Interviewer: The target is an FeS cluster biogenesis domain-containing protein from Thermoactinomyces: MEISDLAAGKLHWLLYQEQQSENHPLGVKIVSLTSGCNSPVYALEITETDPACEQENIKGIPFMWQAGEKEWIQGLKIDYDPVRRKFSLTHQHPPRMPDCPIA

The starting nanobody, numbered sequentially, is: QVQLVESGGGLVQAGGSLRLSCAASRSDVNIATMGWYRQAPGKQRELVADISDGGRTNYADSVKGRFTIARDNAKNTAYLQMNSLKPEDTAVYYCNAEFKGINEPQLWGQGTQVTVSS

Here is the predicted structure of the unmutated complex.
């Protein structure tokens, strides 16, 4: 899994802001979402760290994901577009080739 | 993994009614907005209706007063009641779910055919 410096900087800022109102340690959870369309979709959630998750610290960010998903996660690239103010998650080796229409 | 399970489409006479359902396969995921888009042949996909987790609704002008969207947050399921159906409502209806996440992720259903005959 790769993360750009811009995305890492933005995540550090968001974690810092969220930590101000929380009494528990926070991390970035990567949640695998999949529709009947075969494209992999992921959510990034700032949430309490969970010892049942697999974890990896990358550029000082505590990432976590559900156990058994490392092969799907290890190919992810996380970027941030500062003009659009949006994160993007792309998979360098997507596990399938979907034809699902996206609006 | 989360899937959107769609049901309720089909063939109906003009003036008739249909009820679409869209259920997320897991109830432990956070969905901010659920709704339907439709696409007729040769046309662009358009919003029909959506509903937030707080119950705020939006409708396309072409369906206001005829369609009603509702949501069961405990089951992560949305329902679209379609009354007074017209031939121009004929389209493939796609469920859409926008999840809570800092990257604003969305899932689309496979689509359900609605055909309104005159």
């Amino acid at each position: 899994m790769e993360i750009s410096d811009l995305a890492a900087g933005k995540l550090h800022w968001l974690l810092y802001q969220e930590q101000q109102s929380e009494n528990h340690p926070l991390g970035v959870k990567i949640v695998s979402l999949t529709s009947g369309c075969n494209s992999p979709v992921y959510a990034l959630e700032i949430t309490e760290t969970d010892p049942a998750c697999e974890q990896e610290n990358i550029k000082g960010i505590p990432f976590m994901w559900q156990a058994g998903e490392k092969e799907w996660i290890q190919g992810l690239k996380i970027d941030y577009d500062p003009v659009r103010r949006k994160f993007s998650l792309t998979h360098q080796h997507p596990p399938r080739m979907p034809d699902c229409p996206i609006a | 993994q989360v899937q959107l399970v769609e049901s309720g489409g089909g063939l109906v006479q003009a003036g008739g009614s249909l009820r679409l359902s869209c259920a997320a396969s897991r109830s432990d995921v956070n969905i901010a907005t659920m709704g339907w888009y439709r696409q007729a042949p040769g046309k662009q996909r358009e919003l029909v209706a959506d509903i937030s987790d707080g119950g705020r609704t939006n409708y396309a002008d072409s369906v206001k007063g005829r369609f009603t969207i509702a949501r069961d947050n405990a089951k992560n399921t949305a329902y679209l009641q379609m009354n007074s159906l017209k031939p121009e409502d004929t389209a493939v209806y796609y469920c859409n779910a926008e999840f809570k996440g800092i990257n604003e992720p969305q899932l689309w259903g496979q689509g359900t055919q609605v055909t309104v005959s005159s």

Designer: Every structure and binding outcome here is computed, not measured.

Interviewer: The first trial makes Phe99Tyr and Glu104Leu in the binder's CDR3. Phe99 rests on target Leu33, while Glu104 grazes Lys86. How should the variant rank?

Designer: Below the start in predicted binding. Tyr99 adds contacts, including a hydrogen bond to target Glu45, but Leu104 finds no steady partner, and binder Asn103 stops packing against target Leu44. Either substitution could be responsible.

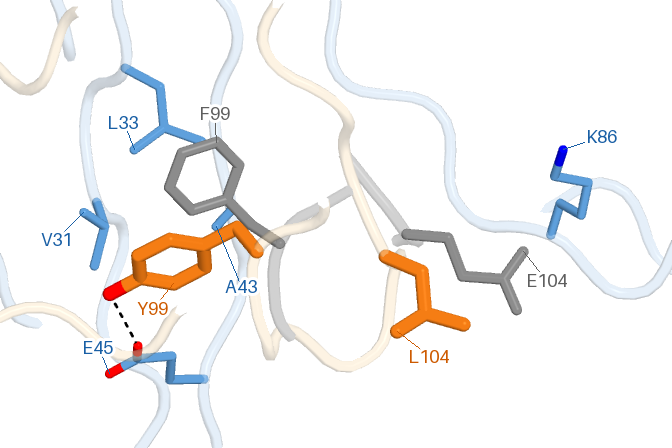
Phe99Tyr and Glu104Leu near target Leu33, Glu45 and Lys86, with old side chains gray, new ones orange and target residues blue. Throughout, dashed lines are the polar contacts of just the one model drawn; some don't hold up in repeat predictions, and the text doesn't count them.

Interviewer: Leu107, also in CDR3, lies against target Leu33, Thr34, Ser35 and Val41. Would Leu107Glu bind more weakly or strongly?

Designer: More weakly, the prediction suggests, with no reliable pose. A charge probably suits this partly hydrophobic patch poorly.

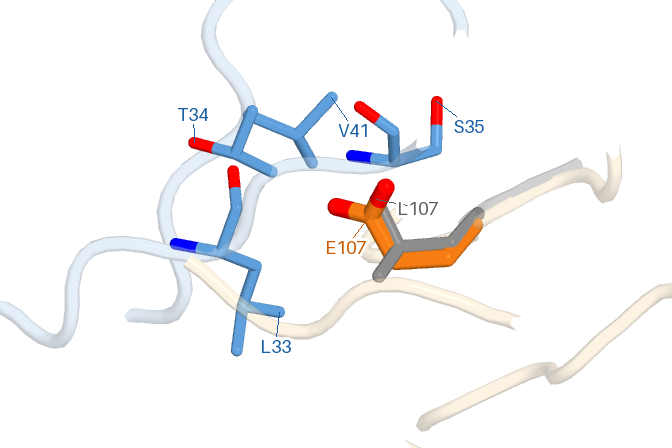
Leu107Glu, overlaid on the earlier pose, beside target Leu33, Thr34, Ser35 and Val41.

Interviewer: Take Gly101Asp with Asn103Ser. Gly101 brushes target Leu44. Asn103 hydrogen-bonds to the backbone of Tyr42 and Leu44 and touches Ala43, Leu44 and Leu89. Is the complex more or less stable?

Designer: Far less stable, as modelled, and its arrangement is uncertain. Serine may be too short for those bonds, or aspartate may disturb the loop.

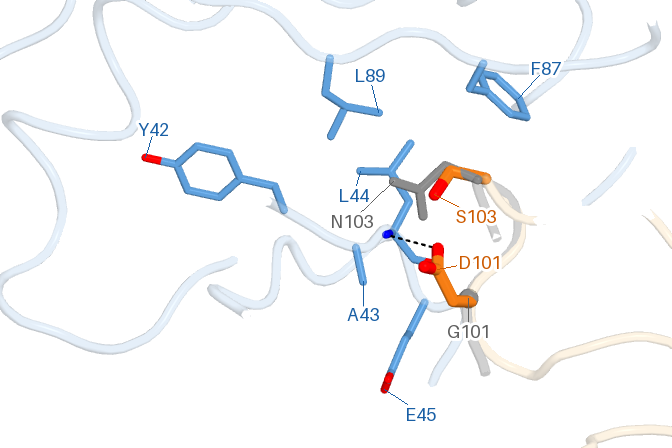
Gly101Asp and Asn103Ser near target Tyr42, Leu44 and Leu89.

Interviewer: Now Ile102Trp with Asn103Ile. Ile102 bonds backbone to backbone with target Leu44 and nestles against Leu44, Ile46 and Phe87. Is the pair expected to enhance or reduce affinity?

Designer: To reduce it greatly. No convincing pose emerges. Tryptophan may be too bulky, and isoleucine cannot make asparagine's side-chain hydrogen bonds.

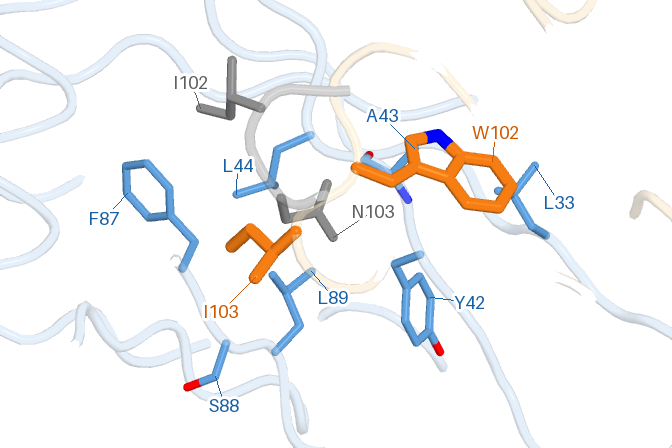
Ile102Trp and Asn103Ile, overlaid on the earlier pose, near target Leu44, Phe87 and Leu89.

Interviewer: Ile102Pro changes that same hydrophobic contact, together with Asn30Lys in CDR1, where asparagine has no steady partner. Would they make binding worse or better?

Designer: Better, by prediction, so both carry forward. Pro102 lacks the backbone bond to target Leu44 but keeps the hydrophobic contacts and adds Leu11 and Leu14. Lys30 lies against Glu45, bonds to it through the backbone and hydrogen-bonds to Thr47. Either substitution, or both, may help.

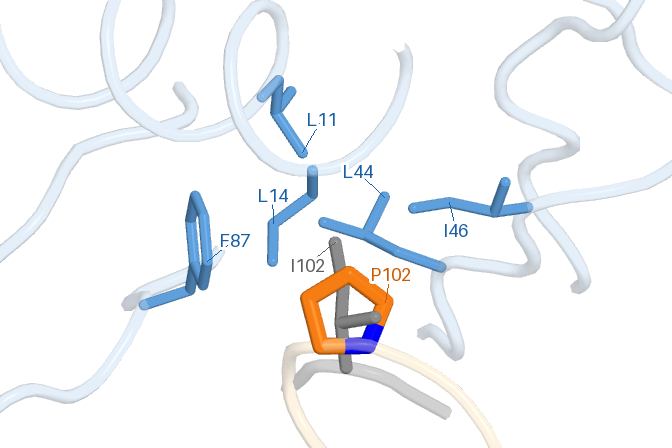
Ile102Pro among target Leu11, Leu14, Leu44, Ile46 and Phe87.

Interviewer: Binder Leu107 now touches target Leu33, Thr34 and Ser35. Is Leu107Tyr a stronger or weaker binder than the best design so far?

Designer: Weaker in the model. Tyrosine reaches Val41 and hydrogen-bonds to Thr34 and Ser35, but binder Lys30 loses target Glu45, and binder Arg26 loses its bond to Gln66. The larger ring may shift the whole nanobody.

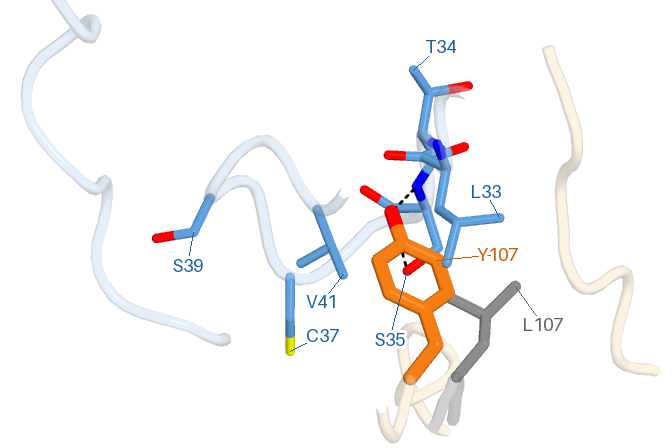
Leu107Tyr beside target Leu33, Thr34, Ser35 and Val41.

Interviewer: Asn103 still bonds to the target backbone at Tyr42 and Leu44. Where should Asn103Leu alone rank?

Designer: Far below the best design so far in predicted binding, without a dependable pose. Leucine gives up those bonds, and its branched shape presumably fits too poorly to compensate.

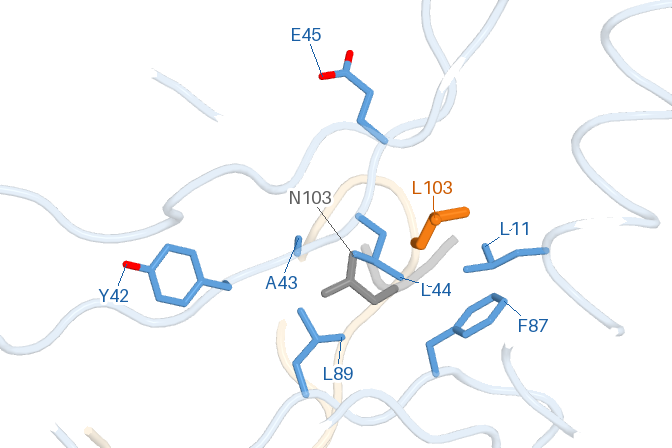
Asn103Leu near target Tyr42, Leu44, Phe87 and Leu89.

Interviewer: Asn103Gln changes that same bonding residue, while Leu107Gly removes the side chain against target Leu33. Would the pair bind more weakly or strongly?

Designer: Much more weakly, going by the prediction, which settles on no pose. Glutamine may place its amide too far out, and glycine offers almost no packing surface.

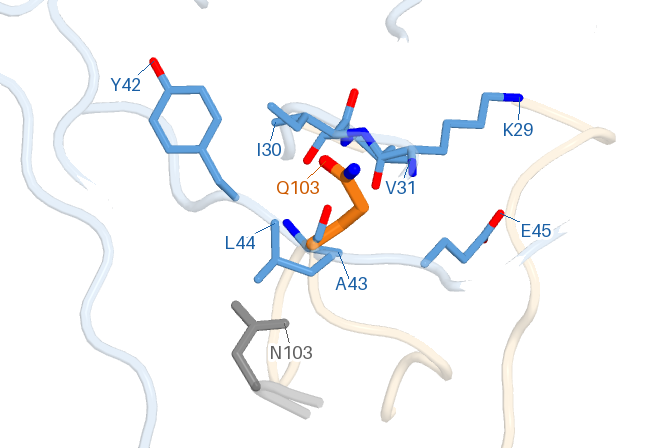
Asn103Gln, overlaid on the earlier pose, near target Tyr42, Ala43 and Leu44.

Interviewer: Binder Lys30 engages target Glu45 and Thr47. With Lys30Ile, would the complex be more or less stable?

Designer: Less stable, as computed. Isoleucine keeps the Glu45 contacts but loses the Thr47 hydrogen bond. Removing a positive charge beside glutamate may also cost something.

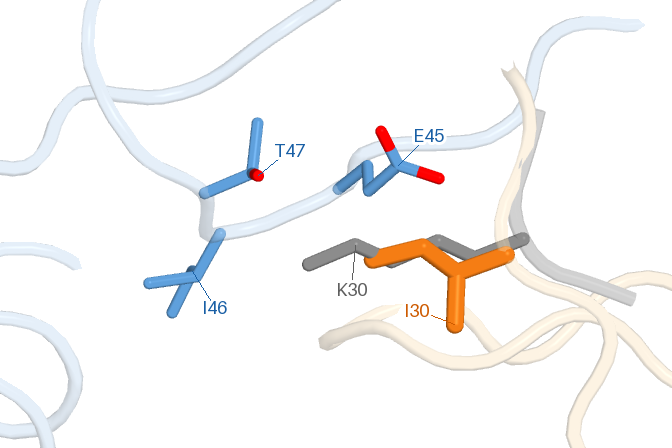
Lys30Ile beside target Glu45, Ile46 and Thr47.

Interviewer: Next come Gly101Arg, at the glancing contact with target Leu44, and Asn103Thr, at the bonds to Tyr42 and Leu44. Are they expected to enhance or reduce affinity?

Designer: To reduce it sharply, leaving the pose unresolved. Arginine may crowd the loop, or threonine may fall short of the target backbone.

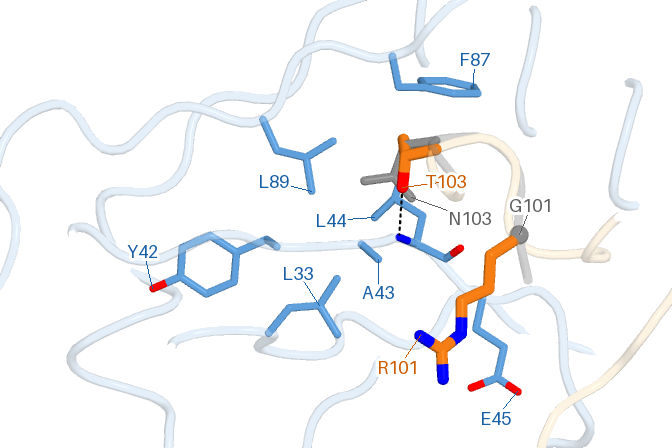
Gly101Arg and Asn103Thr near target Tyr42, Leu44 and Leu89.

Interviewer: Gly101Glu changes that same glycine, and Leu107Ile reshapes the contact with target Leu33, Thr34 and Ser35. Would binding be worse or better?

Designer: Far worse, by prediction. With no trustworthy pose, contacts cannot say which substitution is responsible.

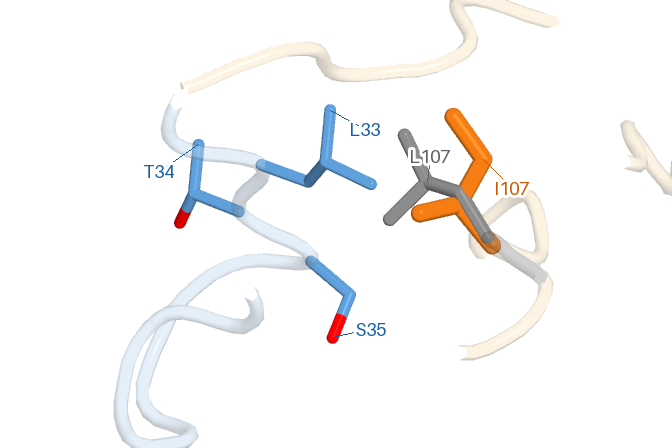
Leu107Ile, overlaid on the earlier pose, beside target Leu33, Thr34 and Ser35.

Interviewer: And with Leu107Ile alone against that patch, is the binder stronger or weaker?

Designer: Stronger in the model, and it is kept. Ile107 touches target Leu33 and Thr34, while binder Trp108 gains a backbone hydrogen bond to Ser35 and binder Pro105 meets Tyr42. Isoleucine's branching may seat this stretch better. This also implicates Gly101Glu in the previous trial, perhaps because the loop needs glycine's small size or flexibility.

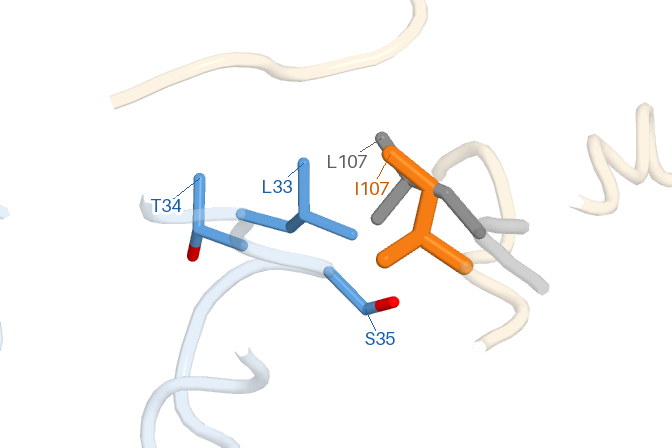
Leu107Ile beside target Leu33, Thr34 and Ser35.

Interviewer: Consider Asn103Met with Glu104Arg. Asn103 retains its bonds to target Tyr42 and Leu44, and Glu104 has no steady contact. How should this rank?

Designer: Above the best design so far in predicted binding, so both stay. Met103 forgoes those bonds and settles against target Leu44, Phe87 and Leu89. Its flexible, unbranched chain may fit where leucine's does not. Binder Asp28 also gains a backbone bond to target Lys29. Arg104 has no steady partner, but its charge could still contribute.

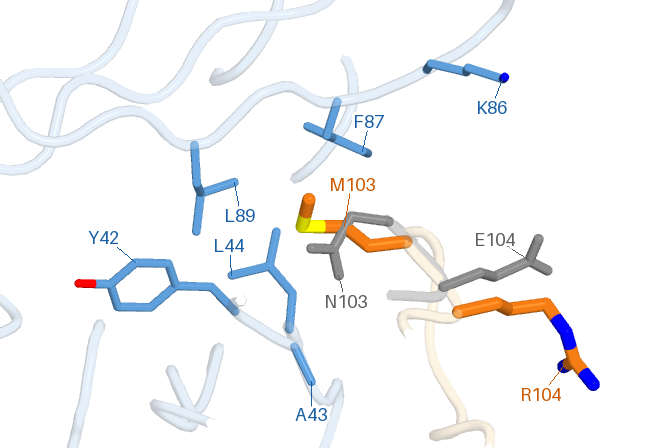
Asn103Met and Glu104Arg near target Leu44, Lys86, Phe87 and Leu89.

Interviewer: Asp28, in CDR1, has that bond and a salt bridge with target Lys29. Pro102 meets Leu14, Leu44 and Phe87. Would Asp28Gly with Pro102Met bind more weakly or strongly?

Designer: Far more weakly, the prediction says. Met102 touches more of the target and restores the backbone bond to Leu44, but Gly28 hardly reaches Lys29, and binder Val29 loses target Val31. The lost CDR1 anchor, proline's lost rigidity, or both may outweigh the gains.

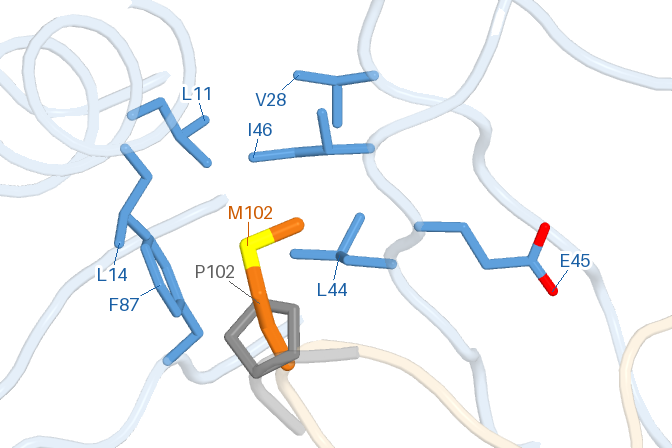
Pro102Met among target Leu11, Leu14, Leu44, Ile46 and Phe87.

Interviewer: Gln106, in CDR3, only skims target Val41. Would Gln106Glu make the complex more or less stable?

Designer: Less stable, as modelled. Glutamate makes no steady contact, and so small a change in contacts does not explain the result.

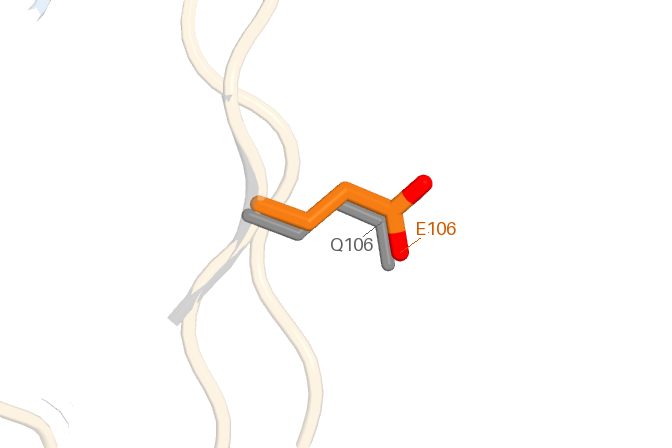
Gln106Glu, with no target residue close enough to be drawn.

Interviewer: Take Lys30His with Lys100Leu. Lys30 holds target Glu45, while Lys100, in CDR3, lightly touches Ala43 and Leu44. Are they expected to enhance or reduce affinity?

Designer: To reduce it greatly, with no credible pose. Both remove positive charge, which might matter around target Glu45, though their effects cannot be separated.

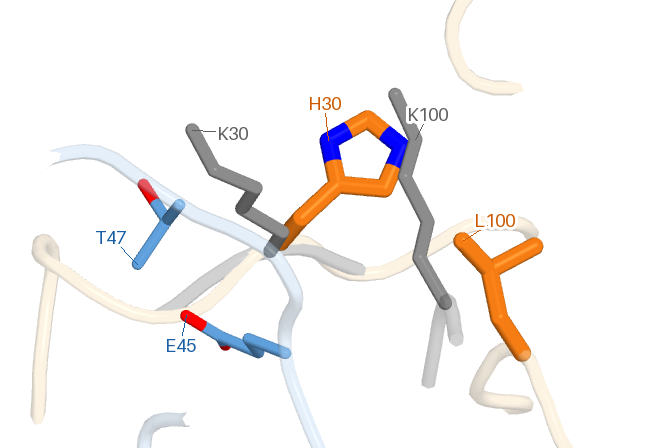
Lys30His and Lys100Leu, overlaid on the earlier pose, with target Glu45 and Thr47.

Interviewer: Which design comes out best overall?

Designer: The one carrying Asn30Lys, Ile102Pro, Asn103Met, Glu104Arg and Leu107Ile. Its predicted binding is far better than the start's, and its modelled interface is confident: QVQLVESGGGLVQAGGSLRLSCAASRSDVKIATMGWYRQAPGKQRELVADISDGGRTNYADSVKGRFTIARDNAKNTAYLQMNSLKPEDTAVYYCNAEFKGPMRPQIWGQGTQVTVSS

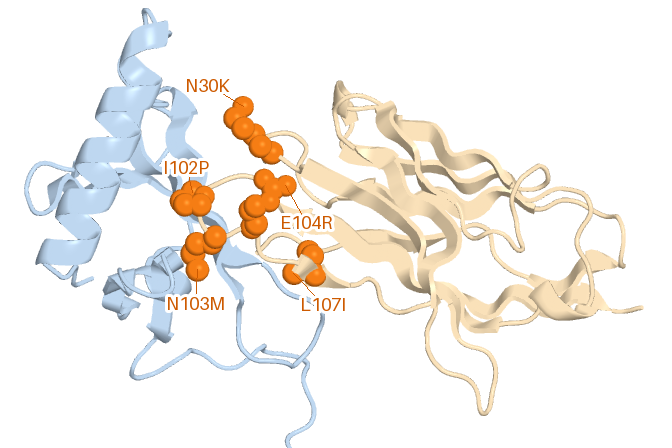
The final complex, with the target pale blue, the binder pale orange and changed side chains as orange spheres.

Interviewer: What does this target want from a binder?

Designer: The predictions favor hydrophobic CDR3 side chains of particular shapes. Pro102 and Met103 cover target Leu14, Leu44, Phe87 and Leu89, while Phe99, Pro105 and Ile107 gather around Leu33. CDR1 supplies charged partners, Asp28 for target Lys29 and Lys30 beside Glu45. The binder's Gln1, Val2 and Trp108 add hydrogen bonds along target Ser32 to Ser35.

They favor keeping Gly101 and avoiding glutamate at 101, 106 or 107, tyrosine at 107 and isoleucine at 30. Position 103 is especially selective: leucine fares badly alone, and methionine, paired with Arg104, is the only replacement tried that appears in an improved design. Extra local contacts are not enough, since they can come with losses elsewhere in the interface.